The target is UPF0235 protein RL4503 from Rhizobium johnstonii: MSSPWSLFDDHLRLAVRLTPNGGRDALDGIEADGEGEAFLKARVTAVPEKGKANKALMLLIAKSLRIPKSSVSLVSGETARKKILRIDGDPEDLVKKLEIFLG

The starting binder is an antibody Fv: VH: EVQLVQSGAEVKKPGESLKISCKGSGYTPRIKIIGWVRQMPGKGLEWMGIIYMESGETRYSPSFQGQVTISADKSITTAYLQWSSLKASDTAMYYCARILDNFGVLIFDLWGQGTLVTVSS VL: DIVMTQTPLSSPVTLGQPASISCRSSQSLLNRDGLESLSWLQQRPGQPPRLLIYEAKFRHSGVPDRFSGSGAGTDFTLKISRVEAEDVGVYYCMQSYQGRPTFGGGTKVEIK

Structure prediction before any mutation:
Amino acid sequence: MSSPWSLFDDHLRLAVRLTPNGGRDALDGIEADGEGEAFLKARVTAVPEKGKANKALMLLIAKSLRIPKSSVSLVSGETARKKILRIDGDPEDLVKKLEIFLG
Amino acid sequence: EVQLVQSGAEVKKPGESLKISCKGSGYTPRIKIIGWVRQMPGKGLEWMGIIYMESGETRYSPSFQGQVTISADKSITTAYLQWSSLKASDTAMYYCARILDNFGVLIFDLWGQGTLVTVSS
Amino acid sequence: DIVMTQTPLSSPVTLGQPASISCRSSQSLLNRDGLESLSWLQQRPGQPPRLLIYEAKFRHSGVPDRFSGSGAGTDFTLKISRVEAEDVGVYYCMQSYQGRPTFGGGTKVEIK
């Protein structure tokens, strides 16, 4: 199974499948789609309107990794459930945070 | 800082073999994919192929399949481009590049200095 | 293979004036994750290529903000807002859709 992230020298990209209007804000682990591409499952209580779910997702990621919310941004998937996020910072440090949090 | 350092310029005759190298230095664990690019004198860039350093898996451009061999030694973070029998038409500048695989988008973000190969009778 | 067509072939520009380079692909470069599989490279005289822009619009680290990329699908543009002497060189677009890169033919930017 591939990793849900890809590394640049000064940031990483993270693939997320977001379920809005859920029961709670949570990161639900890593899954793969039918073609074997990995993604992080996430739920937020926010509704999917006016970017509210996207904002809640970025806050959830920032809180879960203990990083500034300003370092998390949306790259693609504004209106789709599968999204690509950018997380600024040292990519090896960010991977350690992701692995500890998810493991 | 991560760098790609290529082997020096080569002057060869048709029919000779050649193996040129592209070595990563600095923080080499981030060098996972190396690509090779040809630039004939006065011409543009042509993708030749890529190698995944960990597995040794290669993917060649159709124009270069069977014409060159791409290989790697992951223990020293070095990729190679090899000809069994050079032709005068192989005279070109050869670049290696690190490739970042961002969800299937290949980004050639770090380039070696180039190796000039001259093949003449 | 995806054909990449660049225009113009040559762009003589007065120092301090803008330059615009077009790249057209024979098919859409948008992948299943919503990412444009398009990069812009700069090659200064006697130097290796250098990444400027990736995914059509994102500036690579260390690239001055006078360089910008735009476009989607099959039509892409690189702009230099105020050309400087160090910007002389050949600019290439490159697609990597489905892991099979091809390059445009290049656009030479020179000072007139």

The site is mostly a set of target strands bearing Ser6, Arg13, Lys82 and Ile84, together with Phe8 and Asp9 in a loop and Glu92 in a helix. Binder residues are marked HC (heavy chain) or LC (light chain) and numbered sequentially along each chain; unmarked residues belong to the target. All structures and binding outcomes here are computed, and only experiments could confirm them. Each mutant is compared with its parent, the best design so far.

Does binding go up, go down or stay flat after HC I107F and LC Y54L?

Down, by a large predicted margin. In the parent, HC Ile107 and LC Tyr54 both rest against target Phe8. HC Phe107 keeps that contact, but the smaller LC Leu54 only grazes Phe8 and Arg13. Poorer packing around Phe8 may be responsible, though neither swap is tested alone.

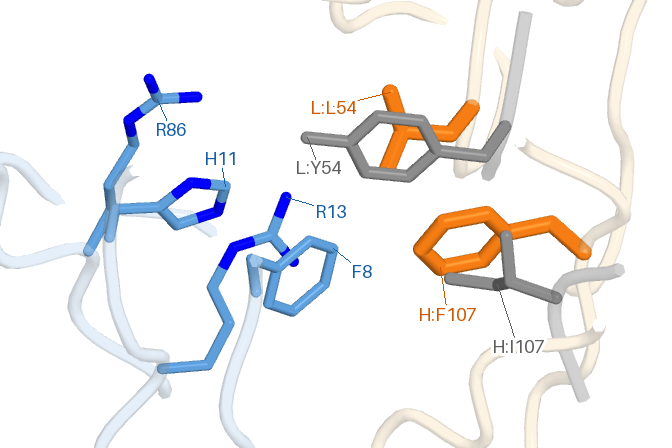
LC Y54L and HC I107F near target Phe8 and Arg13, with old side chains gray, new ones orange and target residues blue. In every panel, a dashed line is a polar contact in that particular model; a bond that most other predictions lack is treated as absent in the text.

How would HC R30I, HC K32Y and LC R32D change the interaction with the target?

They are predicted to weaken it greatly. HC Arg30 forms salt bridges with Asp9 and Glu92, and LC Arg32 with target Asp33 and Glu37, while HC Lys32 has no stable contact. The mutant cannot be placed reliably, but removing positive charge from both acidic patches is a plausible cause.

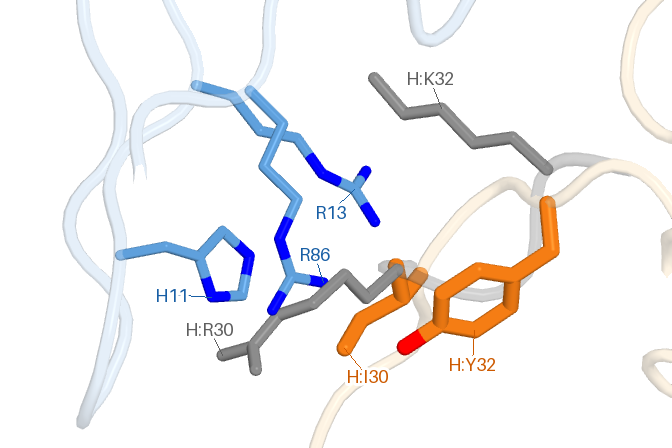
HC R30I and K32Y with target His11, Arg13 and Arg86, the old binder overlaid on the new pose.

Do HC F103I and LC F58Y make the binder stickier?

No, it is predicted to be far less sticky. HC Phe103 nestles among Pro4, Trp5, Arg13, Leu14, Ala15 and Ile84, and LC Phe58 leans on Val75. Isoleucine may not fill the space of a broad ring, although the mutant yields no dependable structure to check.

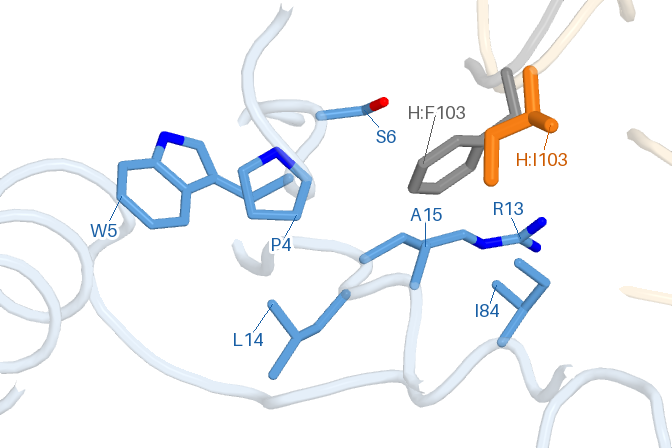
HC F103I amid target Pro4, Trp5, Arg13, Ala15 and Ile84.

True or false: a mutant with HC R30Y, LC R32K and LC Y54W binds about as well as the parent?

False; its computed binding is much worse. The swaps alter both arginines that face the outer acidic patches, as well as the tyrosine beside target Phe8. The new contacts are uncertain, but a neutral HC Tyr30 cannot replace salt bridges to Asp9 and Glu92.

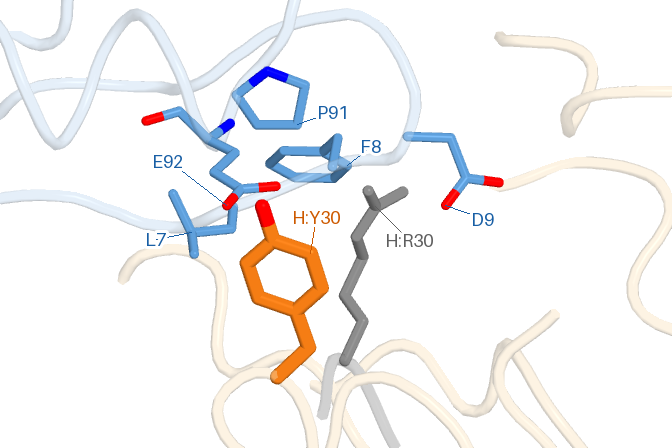
HC R30Y near target Phe8, Asp9 and Glu92.

Up, down or flat: where does binding go with HC R30Y, HC R98Y and LC D33Y?

Sharply down, in the prediction. Both HC arginines pair with target Asp9 in the parent, and LC Asp33 pairs with Lys82. Tyrosines erase all those charges, which may explain why no convincing bound arrangement emerges.

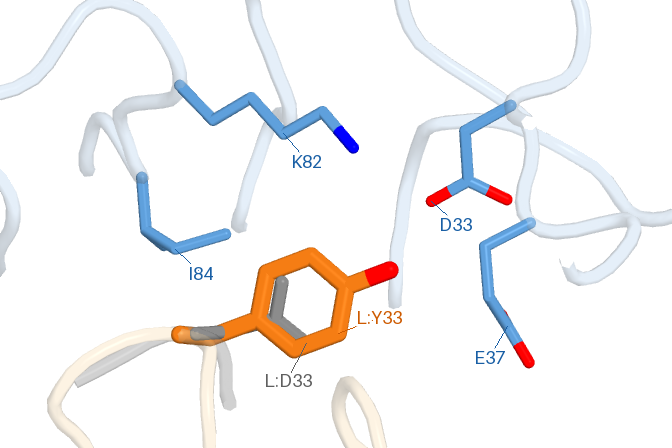
LC D33Y with target Asp33, Glu37, Lys82 and Ile84.

What would HC R30I, LC N31S and LC R32S do to the interaction?

They would be expected to weaken it severely. LC Asn31 has no lasting contact to lose, but both arginines give way to residues that cannot form salt bridges. That loss is the likely cause, though the mutant's position on the target is unresolved.

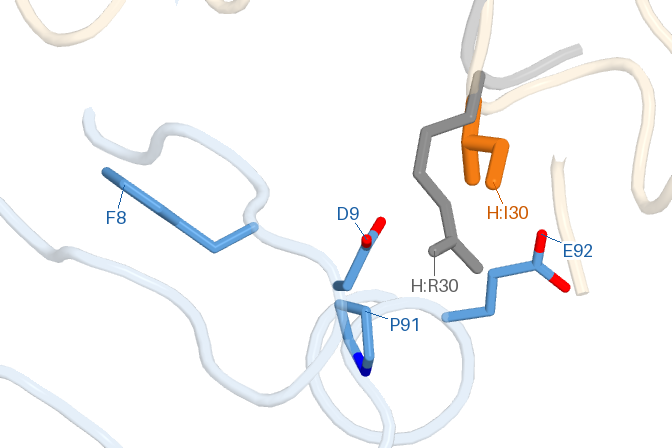
HC R30I beside target Asp9, Pro91 and Glu92.

Is the binder stickier with HC Y27S, HC R30Y and LC F58W?

No, it is modelled as much less sticky. In the parent, HC Tyr27 brushes Glu92, HC Arg30 bridges Asp9 and Glu92, and LC Phe58 contacts Val75. With no trustworthy pose, lost charge and extra bulk near Val75 both remain possible explanations.

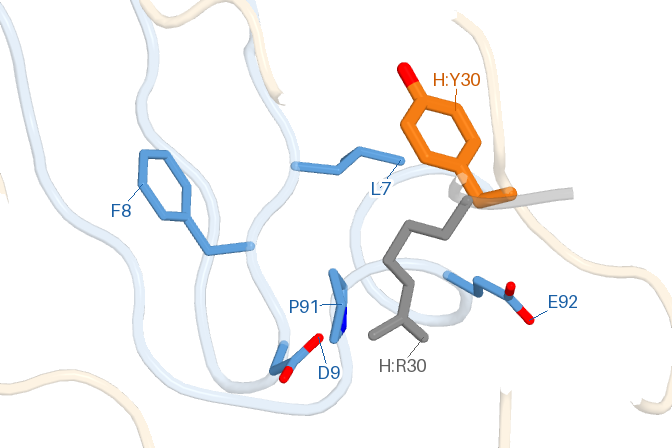
HC R30Y with target Leu7, Asp9 and Glu92.

A mutant carrying HC Y27N, R98N and F103D binds about as well as the parent: true or false?

False; predicted binding is far worse, and the bound geometry is uncertain. Besides changing a light touch on Glu92, the swaps remove a positive partner of Asp9 and replace the well-packed HC Phe103 with a small acid. Burying a carboxylate in that ring's place would probably be costly.

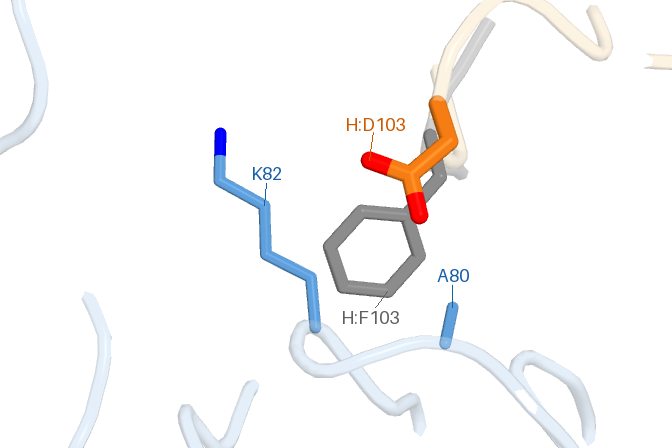
HC F103D with target Ala80 and Lys82, the old binder overlaid on the new pose.

Is binding up, down or flat after LC R32K, D33N and E36Q?

Slightly up, by prediction. LC Lys32 forms salt bridges with Glu35 and Glu37, where arginine paired with target Asp33 and Glu37. LC Asn33 keeps the backbone hydrogen bond to Ser76, trades the Lys82 salt bridge for a hydrogen bond and loses contact with Ile84. It also removes a negative charge near Glu37, which may be the benefit. LC position 36 makes no stable contact in either form. This mutant becomes the parent.

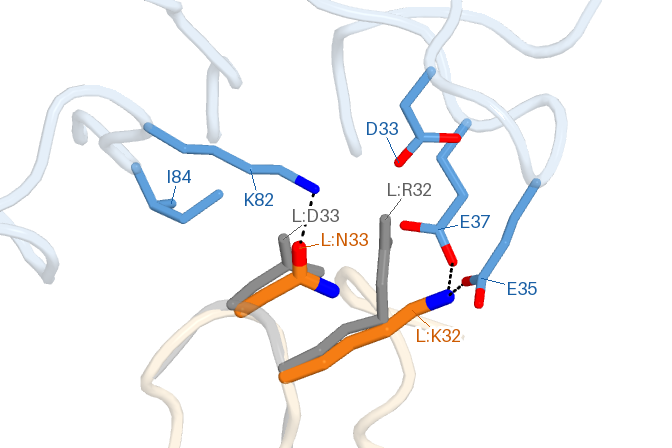
LC D33N and R32K among target Asp33, Glu35, Glu37 and Lys82.

How would HC K32P and E54L affect the interaction?

They are predicted to weaken it slightly. Neither position holds the target before or after, but HC Arg30 loses a hydrogen bond to the backbone of Phe8. Proline restricts backbone shape, so it may shift the loop carrying that arginine.

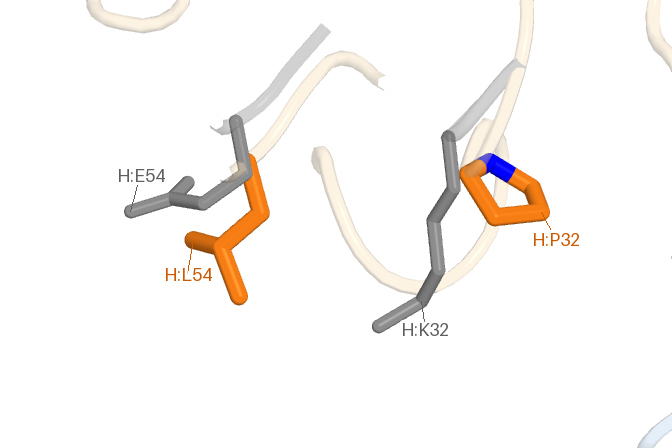
HC K32P and E54L, with no target residue close enough to draw.

Do HC E57D, HC N102T and LC R100T make a stickier binder?

Yes, it is predicted to be stickier. Like the asparagine it replaces, HC Thr102 hydrogen-bonds to Ser6 and lies against Phe8, and it adds a hydrogen bond to Arg13. Elsewhere, LC Leu35 gains contact with Ile84, while some other contacts with Ser6 and Phe8 lapse. Threonine's hydroxyl and methyl groups seem suited to this mixed surface, though the other swaps could contribute without steady contacts. All three are carried forward.

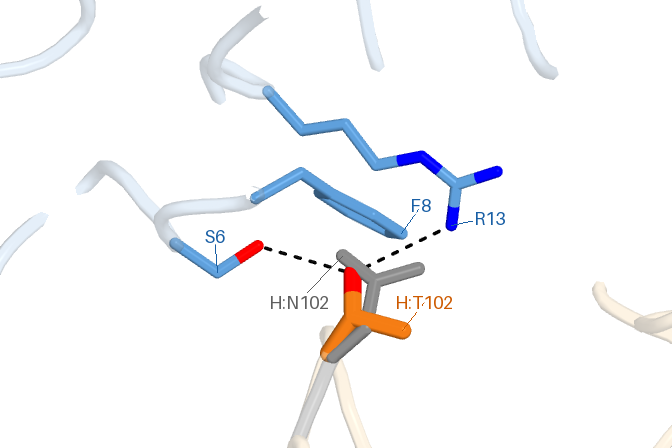
HC N102T beside target Ser6, Phe8 and Arg13.

True or false: HC R98N, LC N33W and LC L35R leave binding about equal to the parent's?

False; the mutant is computed to bind far worse. HC Asn98 loses the Asp9 salt bridge, and HC Arg30 loses its bridges too. LC Trp33 lies against Phe39 instead of bonding to Ser76. LC Arg35 exchanges packing on Ile84 for a position near Arg13, where the like charges probably repel.

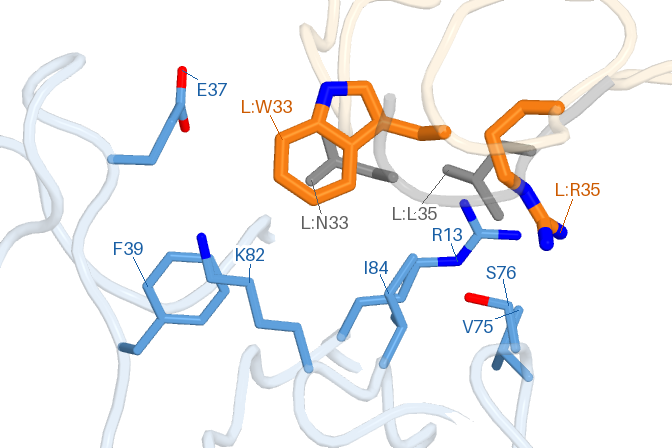
LC L35R and N33W with target Arg13, Phe39, Ser76 and Ile84.

Up, down or flat: how does binding respond to HC E54S and T102S?

Essentially flat in the prediction, so the parent stays. HC Ser102 retains the Phe8 and Arg13 contacts but drops the hydrogen bond to Ser6. New Ser6 contacts from HC Asp101 and HC Phe103 may compensate. HC position 54 still has no steady partner.

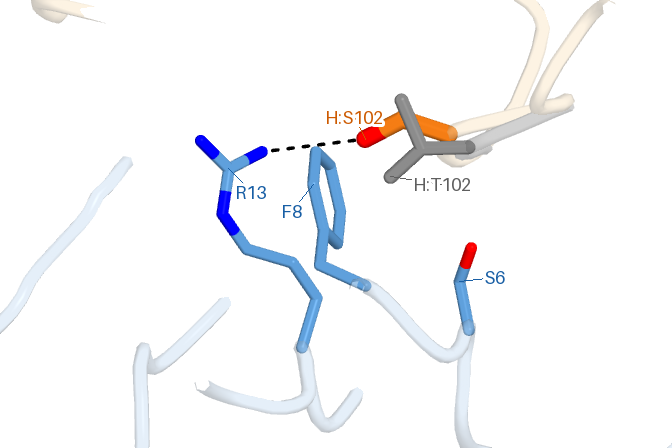
HC T102S near target Ser6, Phe8 and Arg13.

How would HC F103Y and I107M change the interaction?

They are expected to weaken it greatly. HC Tyr103 keeps much of the old packing and adds hydrogen bonds to the backbone of Pro4, Arg13, Leu14 and Ala15, while HC Met107 still meets Phe8. However, HC Leu100 loses contact with Phe8, HC Thr102 loses its bond to Arg13, and LC Phe58 leaves Val75. Accommodating the new side chains may disturb the surrounding fit by more than the added bonds repay.

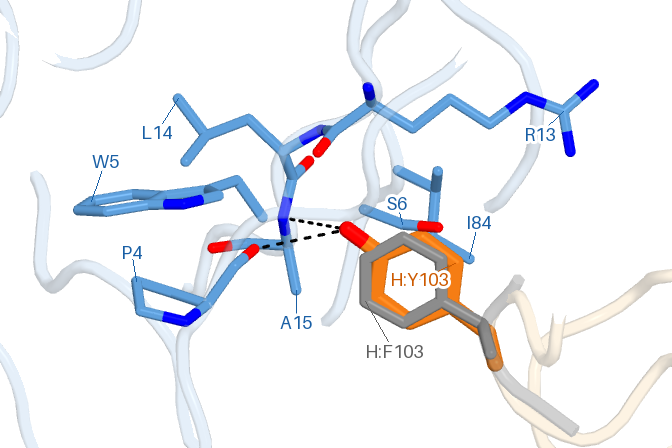
HC F103Y amid target Pro4, Arg13, Leu14 and Ala15.

Would HC R30K, HC T102Y and LC L35M make the binder stickier?

No, far less sticky, according to the prediction. The swaps alter the partners of Asp9 and Glu92, of Ser6, Phe8 and Arg13, and of Ile84. Lysine keeps the charge but lacks arginine's reach, and tyrosine may crowd threonine's spot. No reliable pose is available to test either idea.

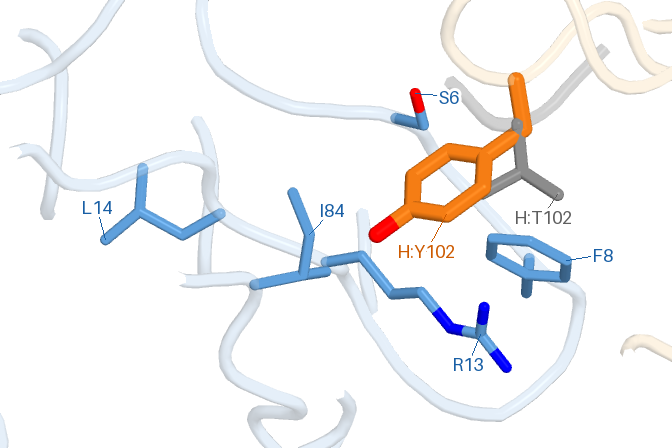
HC T102Y with target Ser6, Phe8, Arg13 and Ile84.

The parent and a mutant with HC T102E, LC L35H and LC F58Q bind about equally: true or false?

False; modelled binding is much worse, with no settled placement on the target. More polar side chains replace the hydrophobic partners of Ile84 and Val75, and a longer, charged residue replaces the threonine beside Phe8. Any of these could spoil the fit.

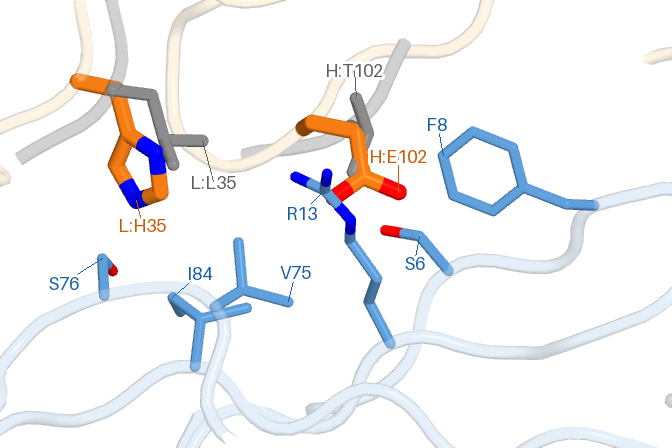
HC T102E and LC L35H near target Phe8, Arg13, Val75 and Ile84.

Does binding rise, fall or stay flat with HC R30N, HC R98N and LC K32Y?

It is predicted to fall steeply. Neither asparagine keeps a stable contact where the arginines held Asp9 and Glu92. LC Tyr32 merely skims the patch where lysine paired with Glu35. New hydrogen bonds from LC Ser61 to Asp9 and Asp10 apparently cannot make up for the lost salt bridges.

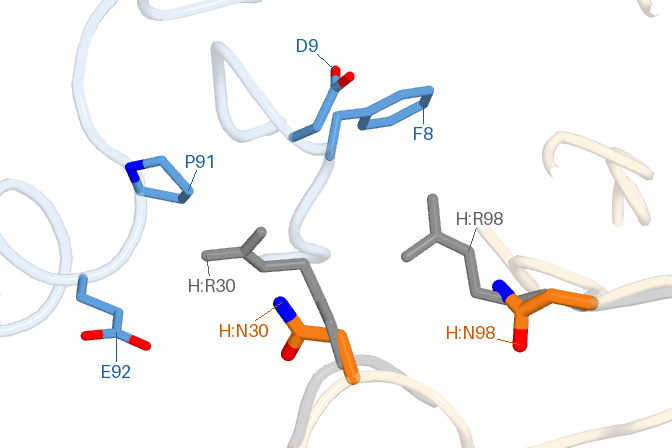
HC R30N and R98N with target Phe8, Asp9 and Glu92.

What would LC G34S and E55D do to the interaction?

They are predicted to strengthen it slightly. The direct contacts offer little explanation: LC Asp55 keeps the salt bridge to Arg13, and LC Ser34 grazes Ser76 as glycine did. A subtle repositioning may help, since LC Asn33 now meets Ile84, LC Tyr54 hydrogen-bonds to Arg86, and LC Ser61 to Asp10. Both swaps join the parent.

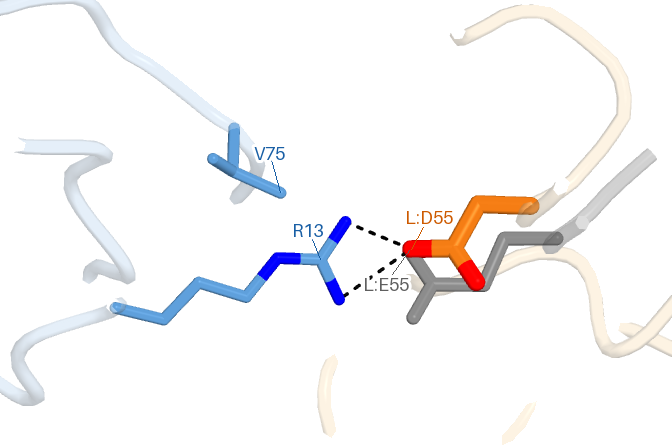
LC E55D beside target Arg13 and Val75.

Is the binder stickier after HC I33L, HC T102S and LC N33Y?

No, it is computed to be slightly less sticky. HC position 33 remains without a steady contact, and HC Ser102 keeps threonine's partners. LC Tyr33 still meets Ser76 and Ile84 but hydrogen-bonds to Glu37 instead of Lys82. The small cost may arise elsewhere, as HC Arg30 loses its bridge to Glu92 and LC Leu35 slips off Ile84.

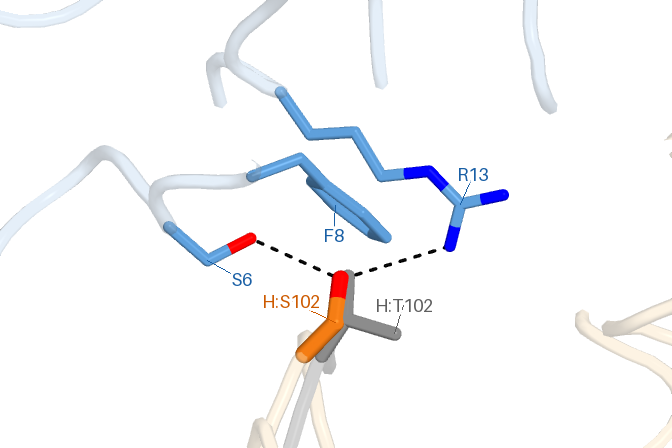
HC T102S with target Ser6, Phe8 and Arg13.

The best design overall carries HC E57D and N102T with LC R32K, D33N, G34S, E36Q, E55D and R100T. It is predicted to bind far better than the starting antibody, and its interface is modelled with confidence.

Its sequence is: VH: EVQLVQSGAEVKKPGESLKISCKGSGYTPRIKIIGWVRQMPGKGLEWMGIIYMESGDTRYSPSFQGQVTISADKSITTAYLQWSSLKASDTAMYYCARILDTFGVLIFDLWGQGTLVTVSS VL: DIVMTQTPLSSPVTLGQPASISCRSSQSLLNKNSLQSLSWLQQRPGQPPRLLIYDAKFRHSGVPDRFSGSGAGTDFTLKISRVEAEDVGVYYCMQSYQGTPTFGGGTKVEIK

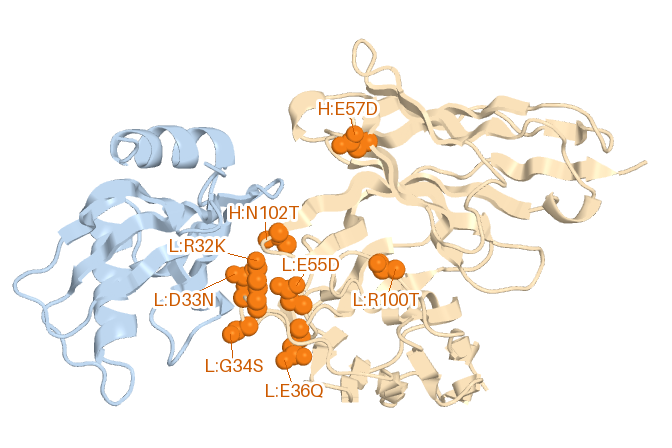
The whole final complex, with the target pale blue, the binder pale orange and side chains that differ from the start as orange spheres.

Against this target, the predictions favor a hydrophobic core flanked by matched charges. HC Phe103 supplies a nonpolar ring against Trp5, Arg13, Ala15 and Ile84. HC Leu100, HC Ile107 and LC Tyr54 gather around Phe8, while LC Leu35 and LC Phe58 cover Ile84 and Val75. HC Arg30 and HC Arg98 hold Asp9, with the former also reaching Glu92.

Around that core, the favored design has a small hydroxyl-bearing residue at HC 102, where serine appears nearly as good as threonine. It also has a positive LC Lys32 for Glu35, a neutral LC Asn33 for Ser76 and Lys82, and an acidic LC Asp55 for Arg13. Because every mutant combines swaps, each of these preferences is an inference.

The predictions argue against replacing the two HC arginines, changing HC Phe103 even to tyrosine, or disturbing the packing around Phe8. They also disfavor a bulky or charged residue at HC 102 and polar replacements for LC Leu35 and LC Phe58. The favored changes at the interface are modest ones that leave these anchors in place.